Researcher: How does the starting design, a 77-residue minibinder, sit on its target, an HTH cro/C1-type domain-containing protein?

Target: MPDAEKELETVTSEIEAGIKAALVKHNISQAELSYLINENRPQITQAIKGYPGKRFVLIRKKIYQELNMN

Starting design: NNLFDKLSKKEKLELLLIIIKIFKKIMAEIFDEAGDILEKLGASDDEKNRVGEELYKIQKKIYKILREILKEIKKEQ

Predicted complex (target, then binder):
């Protein structure tokens, strides 16, 4: 029971909530983040929403490094 | 009368977990393949973003179905 529920809940919601909280903590907008990590803004929005696939994994790694979320 | 109805609640939850994990892997592969195809076709950023949004909508619909299945299994005694 907990394993399936946990697996469904950890997909996108935890990614988005974590990154948005870190942006508030550092007082950084998504537009500023785009400049800081050299990624276009729509792809940053999609990465924050937890889009799967290697491109968005790489973008999130850059976000995590910039925001000290490692 | 089908095989699924004969499974225990625990067995149904274990099967659902496997299905969720497989679905996550399939969606990651779909996003990767769609991105590769669009890049080869020279798609604009807007076109790439629109395709991504449509794939994300499909993913959300299937996650909704999986959550409903989980909810129904949890109601069993």
């Amino acid at each position: 029971m907990p394993d399936a529920e946990k697996e469904l809940e950890t997909v996108t919601s935890e990614i988005e909530a974590g990154i948005k909280a870190a942006l508030v903590k550092h007082n950084i907008s998504q537009a500023e983040l785009s400049y800081l990590i050299n990624e276009n803004r729509p792809q940053i929005t999609q990465a924050i929403k937890g889009y799967p696939g290697k491109r968005f994994v790489l973008i999130r790694k850059k976000i995590y490094q910039e925001l000290n979320m490692n | 009368n089908n095989l699924f109805d004969k499974l225990s609640k625990k067995e149904k939850l274990e099967l659902l977990l496997i299905i969720i994990k497989i679905f996550k892997k399939i969606m990651a592969e779909i996003f990767d393949e769609a991105g590769d195809i669009l890049e080869k076709l020279g798609a604009s950023d807007d076109e790439k973003n629109r395709v991504g949004e449509e794939l994300y909508k499909i993913q959300k619909k299937i996650y909704k179905i999986l959550r409903e299945i989980l909810k129904e299994i949890k109601k069993e005694q």

Modeller: Every structure and outcome here is a computed estimate, with nothing measured. The binder's two helices span two target patches. Leu16, Leu17, Ile20, Lys24, Leu66 and Leu70 gather around the target's N-terminal helix, at Ala4, Glu5, Glu7 and Leu8. Binder Phe31, Asp32 and Tyr56 meet the target's stretch from Tyr51 to Lys54, and binder Asn49 reaches target Gln46.

Researcher: Take two mutations in the binder's first helix: lysine in place of Leu16, which rests on target Ala4, and histidine in place of Phe31, which lies against target Tyr51 and Pro52.

Modeller: The modelled interface deteriorates sharply, and no reliable pose emerges. Both patches lose a hydrophobic partner, a plausible cause, though the shares cannot be separated.

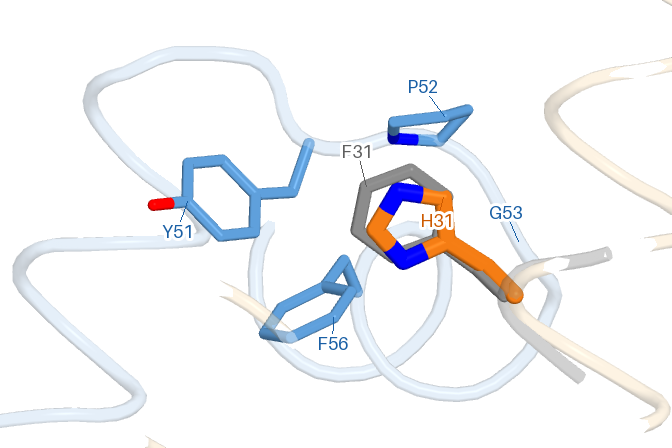
Histidine in place of Phe31 near target Tyr51 and Pro52, with the old side chain gray, the new one orange and target residues blue. Only one of the repeated predictions is pictured each time, with dashes for its possible hydrogen bonds; some don't hold up in repeat predictions, and the text doesn't count them.

Researcher: What about arginine in place of Leu66, which touches target Leu8 from the second helix?

Modeller: That ranks far lower, with no dependable placement on the target. A charge probably suits the nonpolar surroundings of Leu8 poorly.

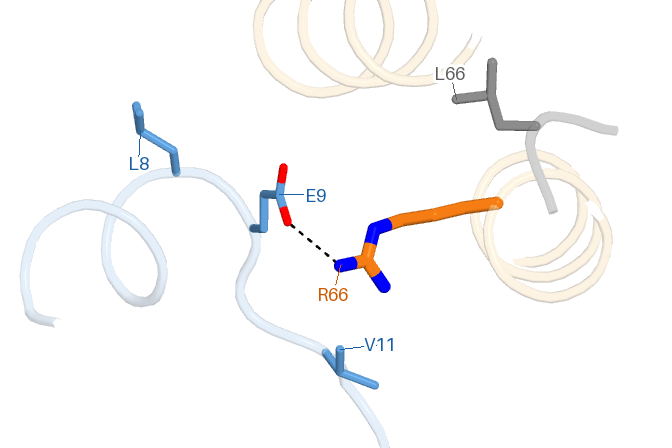
Arginine in place of Leu66, beside target Leu8, Glu9 and Val11.

Researcher: And isoleucine in place of Lys9, which has no stable target contact, with arginine in place of Leu70, which covers target Glu5 and Leu8?

Modeller: Computed binding goes down. Ile9 stays clear of the target. Arg70 pairs with Glu5 but leaves Leu8, and binder Lys74 loses its own salt bridge to Glu5. Trading hydrophobic packing for charge may be the cost.

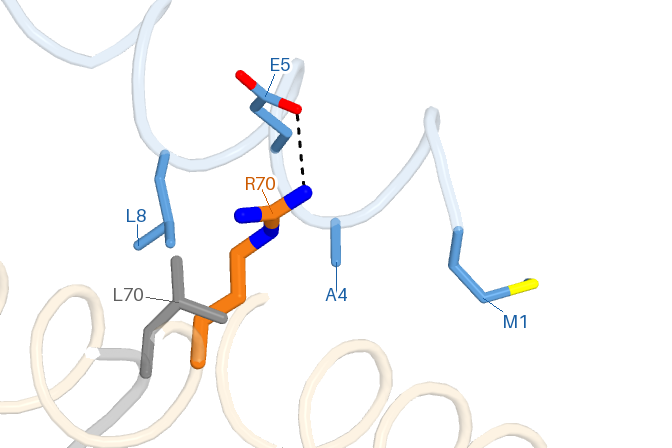
Arginine in place of Leu70, near target Ala4, Glu5 and Leu8.

Researcher: Suppose we put lysine in place of Leu17, which lies against target Asp3, Ala4 and Glu7, and lysine in place of Met27, which grazes target Pro52.

Modeller: The predicted effect is strongly negative, and the pose becomes uncertain. Despite the nearby acids, either lysine might disturb hydrophobic packing. The starting design remains the incumbent, the best so far.

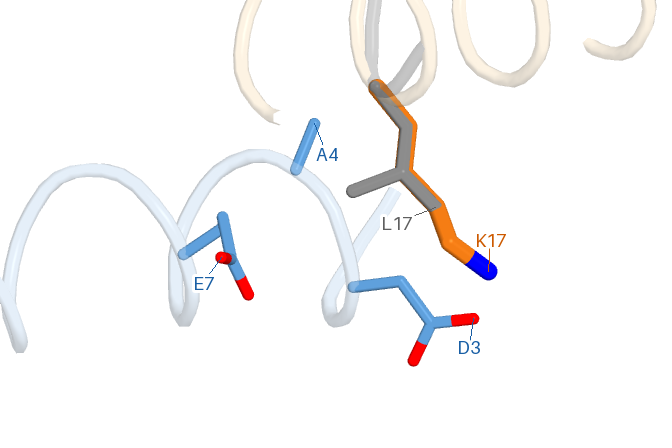
Lysine in place of Leu17, overlaid on the earlier design's pose by target Asp3, Ala4 and Glu7.

Researcher: How about glycine in place of that same Leu17, with tyrosine in place of Gly52, which only brushes target Tyr51?

Modeller: The modelled interface improves, making this the incumbent. Gly17 hardly touches the target, while Tyr52 settles against target Tyr51 and Phe56, and binder Asn49 gains a hydrogen bond to target Gln43. Aromatic packing is an attractive explanation, though relieved crowding at 17 could contribute.

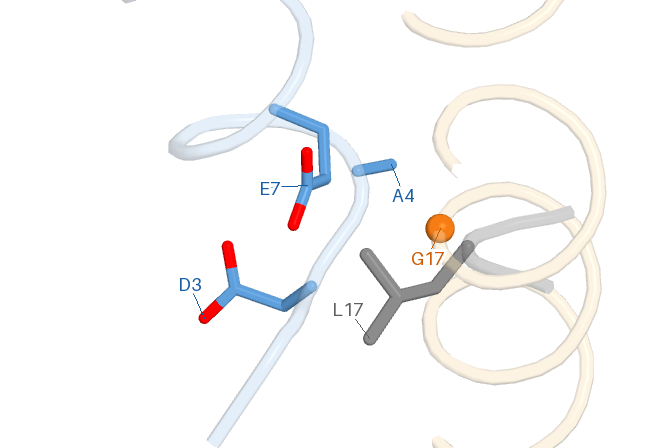
Glycine in place of Leu17, opposite target Asp3, Ala4 and Glu7.

Researcher: What does arginine in place of Lys74 do, given the lysine's salt bridge to target Glu5?

Modeller: The ranking holds about level. Arginine makes the same bridge, so either positive side chain seems to serve. Lys74 stays.

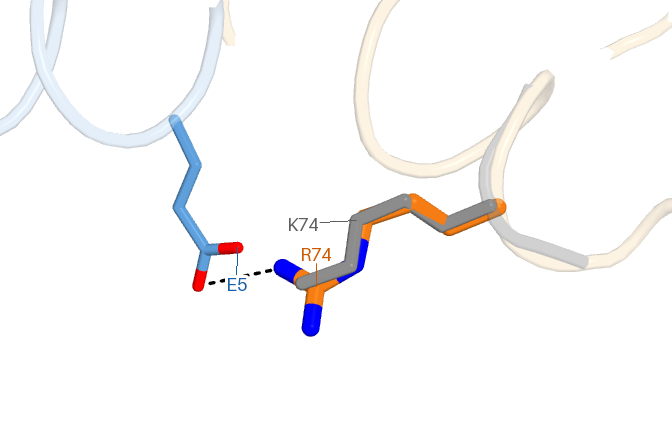
Arginine in place of Lys74, with target Glu5.

Researcher: And alanine in place of Leu13, which skims target Ala4?

Modeller: Computed binding hardly moves. Alanine's contact is just as faint, suggesting the leucine adds little. The incumbent stands.

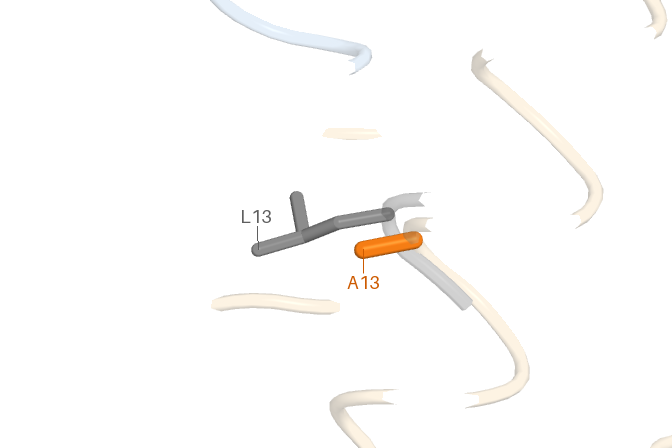
Alanine in place of Leu13, with no target residue close enough to draw.

Researcher: Consider glutamate in place of Leu16, on target Ala4, with phenylalanine in place of Tyr52, on target Tyr51 and Phe56.

Modeller: This variant is predicted to bind worse. Phe52 keeps those partners and adds target Arg55, but Glu16 largely lets go of Ala4, and binder Lys24 loses its salt bridge and hydrogen bond to target Glu7. An acid beside an acidic helix is the likelier culprit, though the missing hydroxyl may matter.

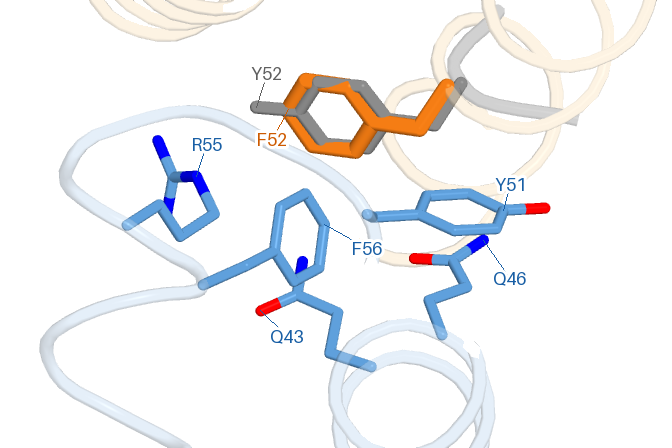
Phenylalanine in place of Tyr52, among target Tyr51, Arg55 and Phe56.

Researcher: Asp32 meets target Gly53 and hydrogen-bonds to the backbone of target Lys54, while Tyr63 touches target Val11. What about glutamate in place of Asp32 and alanine in place of Tyr63?

Modeller: It ranks much lower. Both replacements keep those contacts, yet binder Asn49 loses its hydrogen bonds to target Gln43 and Gln46. The local contacts do not explain so large a fall.

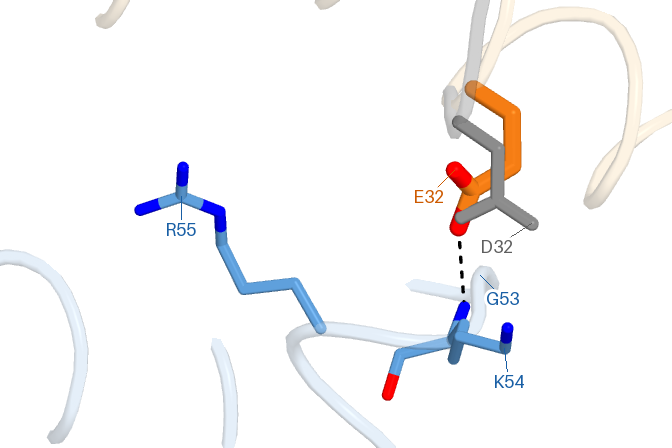
Glutamate in place of Asp32, by target Gly53, Lys54 and Arg55.

Researcher: And isoleucine in place of Phe31, the ring against target Tyr51 and Pro52?

Modeller: The modelled interface deteriorates. Ile31 keeps Pro52 and reaches target Phe56 but loses Tyr51. A flat, nonpolar ring apparently fits better than a branched chain.

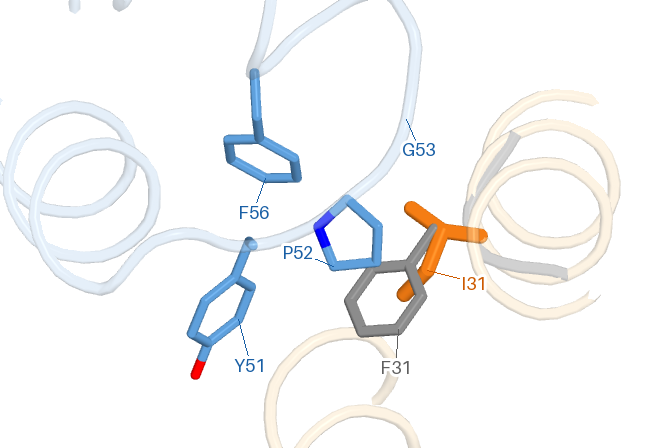
Isoleucine in place of Phe31, near target Tyr51, Pro52 and Phe56.

Researcher: What happens with lysine in place of Tyr63, next to target Val11?

Modeller: The predicted effect is about neutral. Lys63 lies along target Leu8 and Val11 and hydrogen-bonds to target Thr12, while binder Lys24 loses its hydrogen bond to the target's Glu7 backbone. Gains and losses may cancel, and Tyr63 stays.

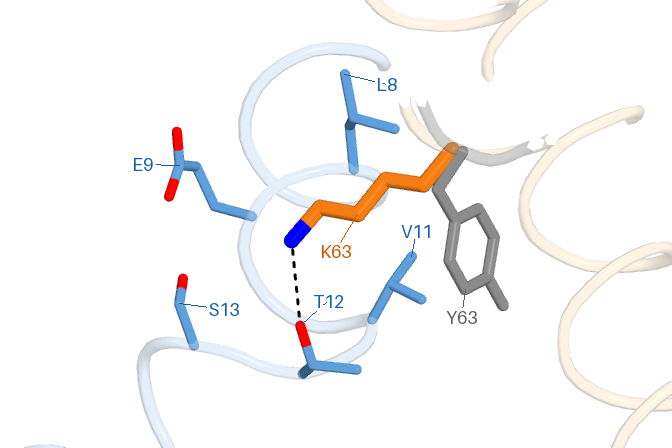
Lysine in place of Tyr63, alongside target Leu8, Val11 and Thr12.

Researcher: Take lysine in place of Leu13, marginal at target Ala4, with tryptophan in place of Tyr56, which touches target Tyr51 and hydrogen-bonds to the target's Lys49 backbone.

Modeller: Computed binding goes up, and both mutations carry forward. Lys13 forms a salt bridge with target Glu5 and a backbone hydrogen bond with Ala4. Trp56 gives up tyrosine's hydrogen bond but spreads over target Thr12, Lys49, Gly50, Tyr51 and Pro52. Its broader ring plausibly covers this loop more fully.

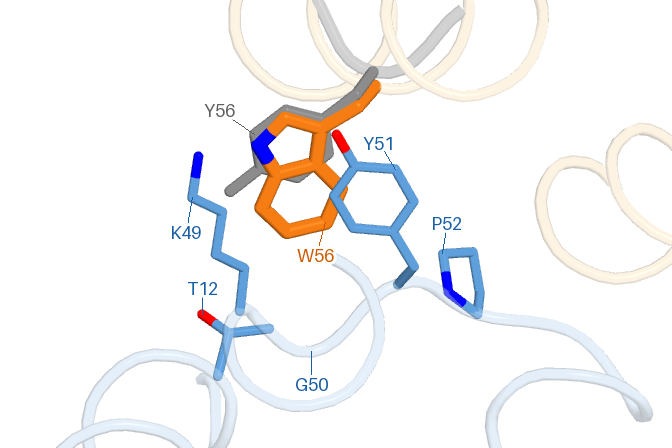
Tryptophan in place of Tyr56, with target Thr12 and Lys49 through Pro52.

Researcher: What about restoring leucine in place of Gly17, which skirts the target's N-terminus, and glycine in place of Tyr52, which rests on target Tyr51 and Phe56?

Modeller: The reversal ranks lower. Leu17 regains its old contacts, but binder Leu16 leaves target Ala4, and Gly52 loses the aromatic packing. This supports the earlier pair without dividing the credit.

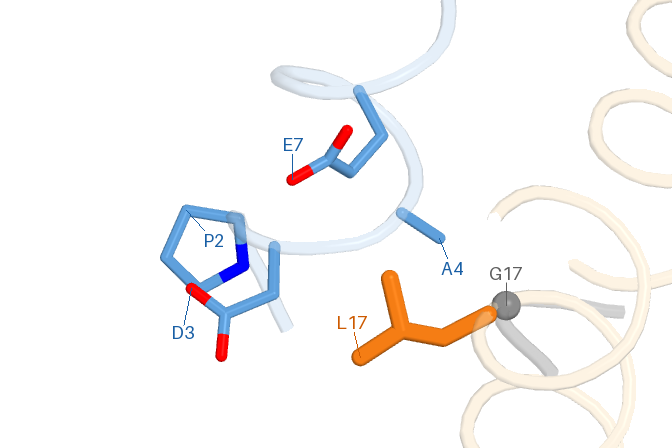
Leucine in place of Gly17, facing target Pro2, Asp3, Ala4 and Glu7.

Researcher: And arginine in place of Trp56, across that target loop, with methionine in place of Leu70, on target Ala4, Glu5 and Leu8?

Modeller: The predicted effect is negative. Met70 keeps leucine's partners. Arg56 hydrogen-bonds to the target's Lys49 backbone and touches Tyr51, but abandons Thr12, Gly50 and Pro52. That reduced coverage is the more likely cause.

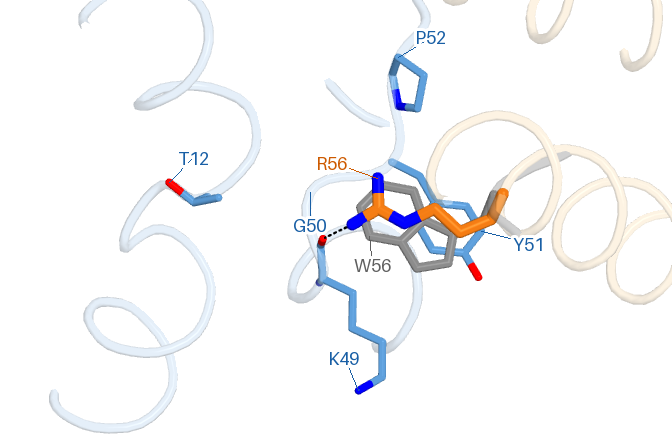
Arginine in place of Trp56, near target Lys49, Tyr51 and Pro52.

Researcher: How does glutamate in place of Lys71 fare? The lysine makes no lasting target contact.

Modeller: It ranks about the same and is not kept. Glu71 also stays off the target. Binder Lys13 loses its bridge to target Glu5, apparently at little cost.

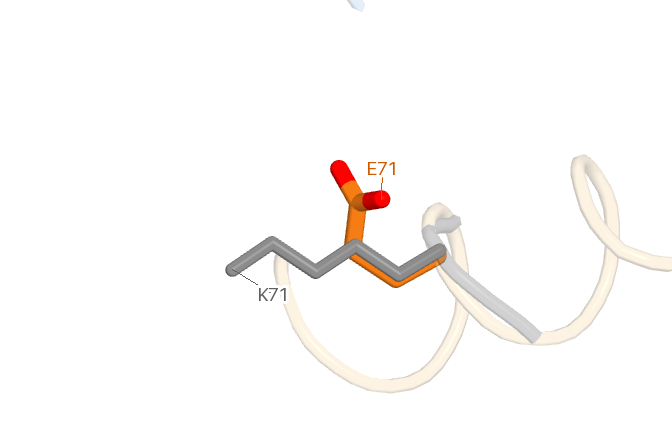
Glutamate in place of Lys71, with no target residue within drawing range.

Researcher: And isoleucine in place of Lys13, which pairs with target Glu5 and bonds through its backbone to target Ala4?

Modeller: Computed binding is essentially unchanged, so Lys13 stays. The backbone bond survives without the salt bridge, suggesting that Trp56 supplied most of their joint gain.

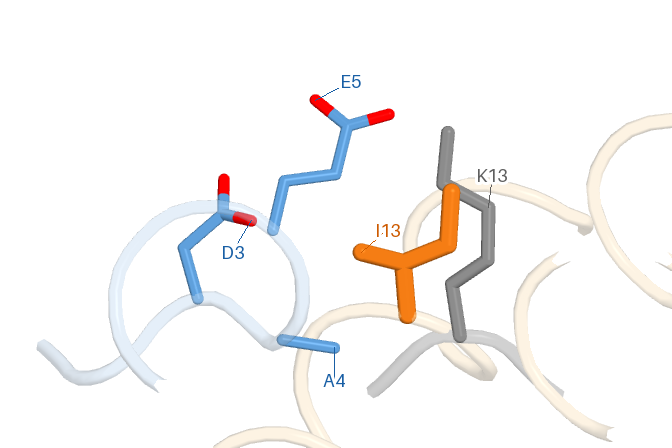
Isoleucine in place of Lys13, beside target Asp3, Ala4 and Glu5.

Researcher: Consider histidine in place of Gly17, lightly touching the target's N-terminus, and glutamine in place of Ala28, just within reach of target Pro52 and Gly53.

Modeller: The pair is predicted to bind worse. Gln28 remains peripheral. His17 nestles against the N-terminus and hydrogen-bonds to the target's Pro2 backbone, but binder Ile18 and Lys21 lose Pro2. Bulk at 17 may displace useful neighboring contacts.

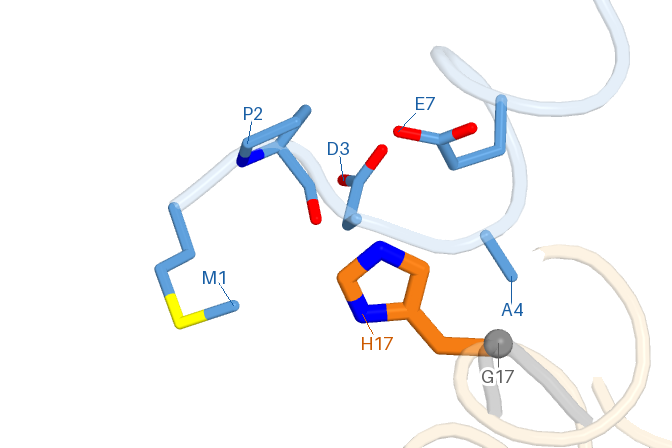
Histidine in place of Gly17, by target Pro2, Asp3, Ala4 and Glu7.

Researcher: What about serine in place of Asn49, which hydrogen-bonds to target Asn40 and Gln43 and, through its backbone, to Gln46?

Modeller: This ranks higher and becomes the incumbent. Ser49 keeps the backbone bond and adds a side-chain bond to Gln46. Binder Asp45 now hydrogen-bonds to Gln43, and binder Asp46 to Asn40. The shorter side chain probably lets its neighbors approach this polar patch.

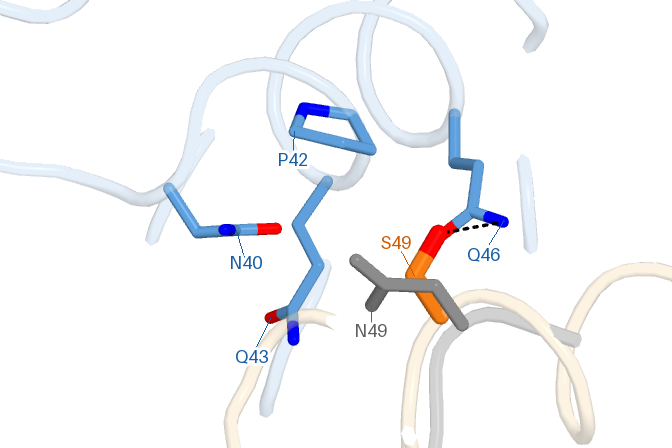
Serine in place of Asn49, among target Asn40, Gln43 and Gln46.

Researcher: And arginine in place of Lys13, at target Ala4 and Glu5, with isoleucine in place of Trp56, now on target Gly50, Tyr51 and Pro52?

Modeller: Computed binding goes down. Arg13 bridges to target Asp3 and Glu5 but loses the backbone bond. Ile56 retains only Tyr51, and binder Asp45 and Asp46 lose their new hydrogen bonds. Since position 13 tolerates other changes, the missing ring is the stronger suspect.

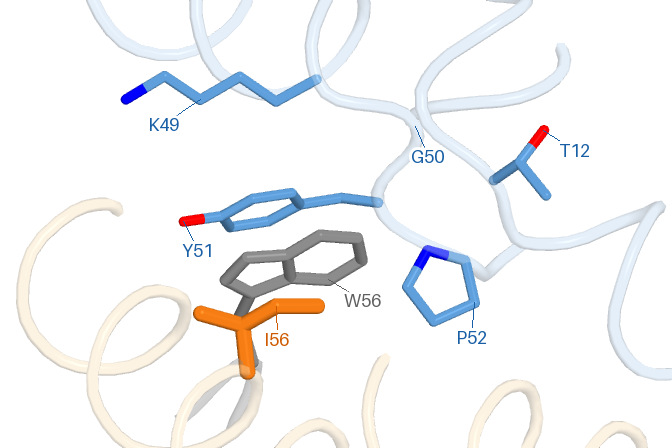
Isoleucine in place of Trp56, opposite target Gly50, Tyr51 and Pro52.

Researcher: Which design comes out best overall?

Modeller: The one carrying Lys13, Gly17, Ser49, Tyr52 and Trp56. It ranks far higher than the start, with a confidently predicted interface.

Final design: NNLFDKLSKKEKKELLGIIIKIFKKIMAEIFDEAGDILEKLGASDDEKSRVYEELWKIQKKIYKILREILKEIKKEQ

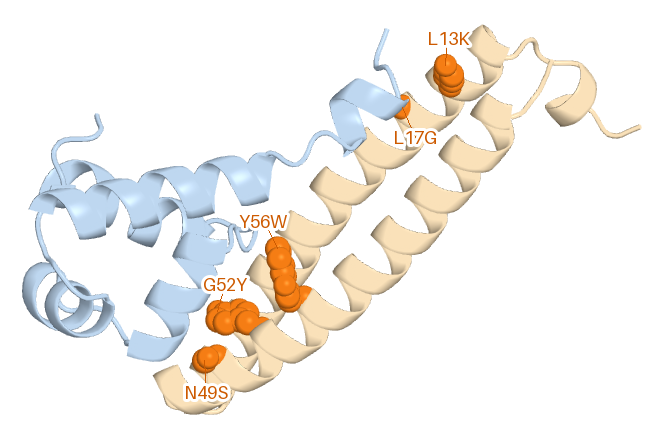
The final complex, with the target pale blue, the binder pale orange and side chains that differ from the start as orange spheres.

Researcher: So what does this target want from a binder?

Modeller: The predictions favor aromatic rings around target Tyr51 and Pro52, supplied by binder Phe31, Tyr52 and Trp56, with Asp32 bonding to the target's Lys54 backbone. Around target Ala4 and Leu8 they favor hydrophobic side chains at binder positions 16, 20, 66 and 70, with Lys24 pairing with target Glu7. A small polar residue suits 49, facing target Gln46, and glycine suits 17, at least alongside Tyr52. Positions 13, 71 and 74 tolerate the replacements tried.

They disfavor charge at 66 and, on evidence from paired mutations, at 16 and 70. They also argue against giving up the rings at 31, 52 and 56, and against trading hydrophobic packing for an extra salt bridge.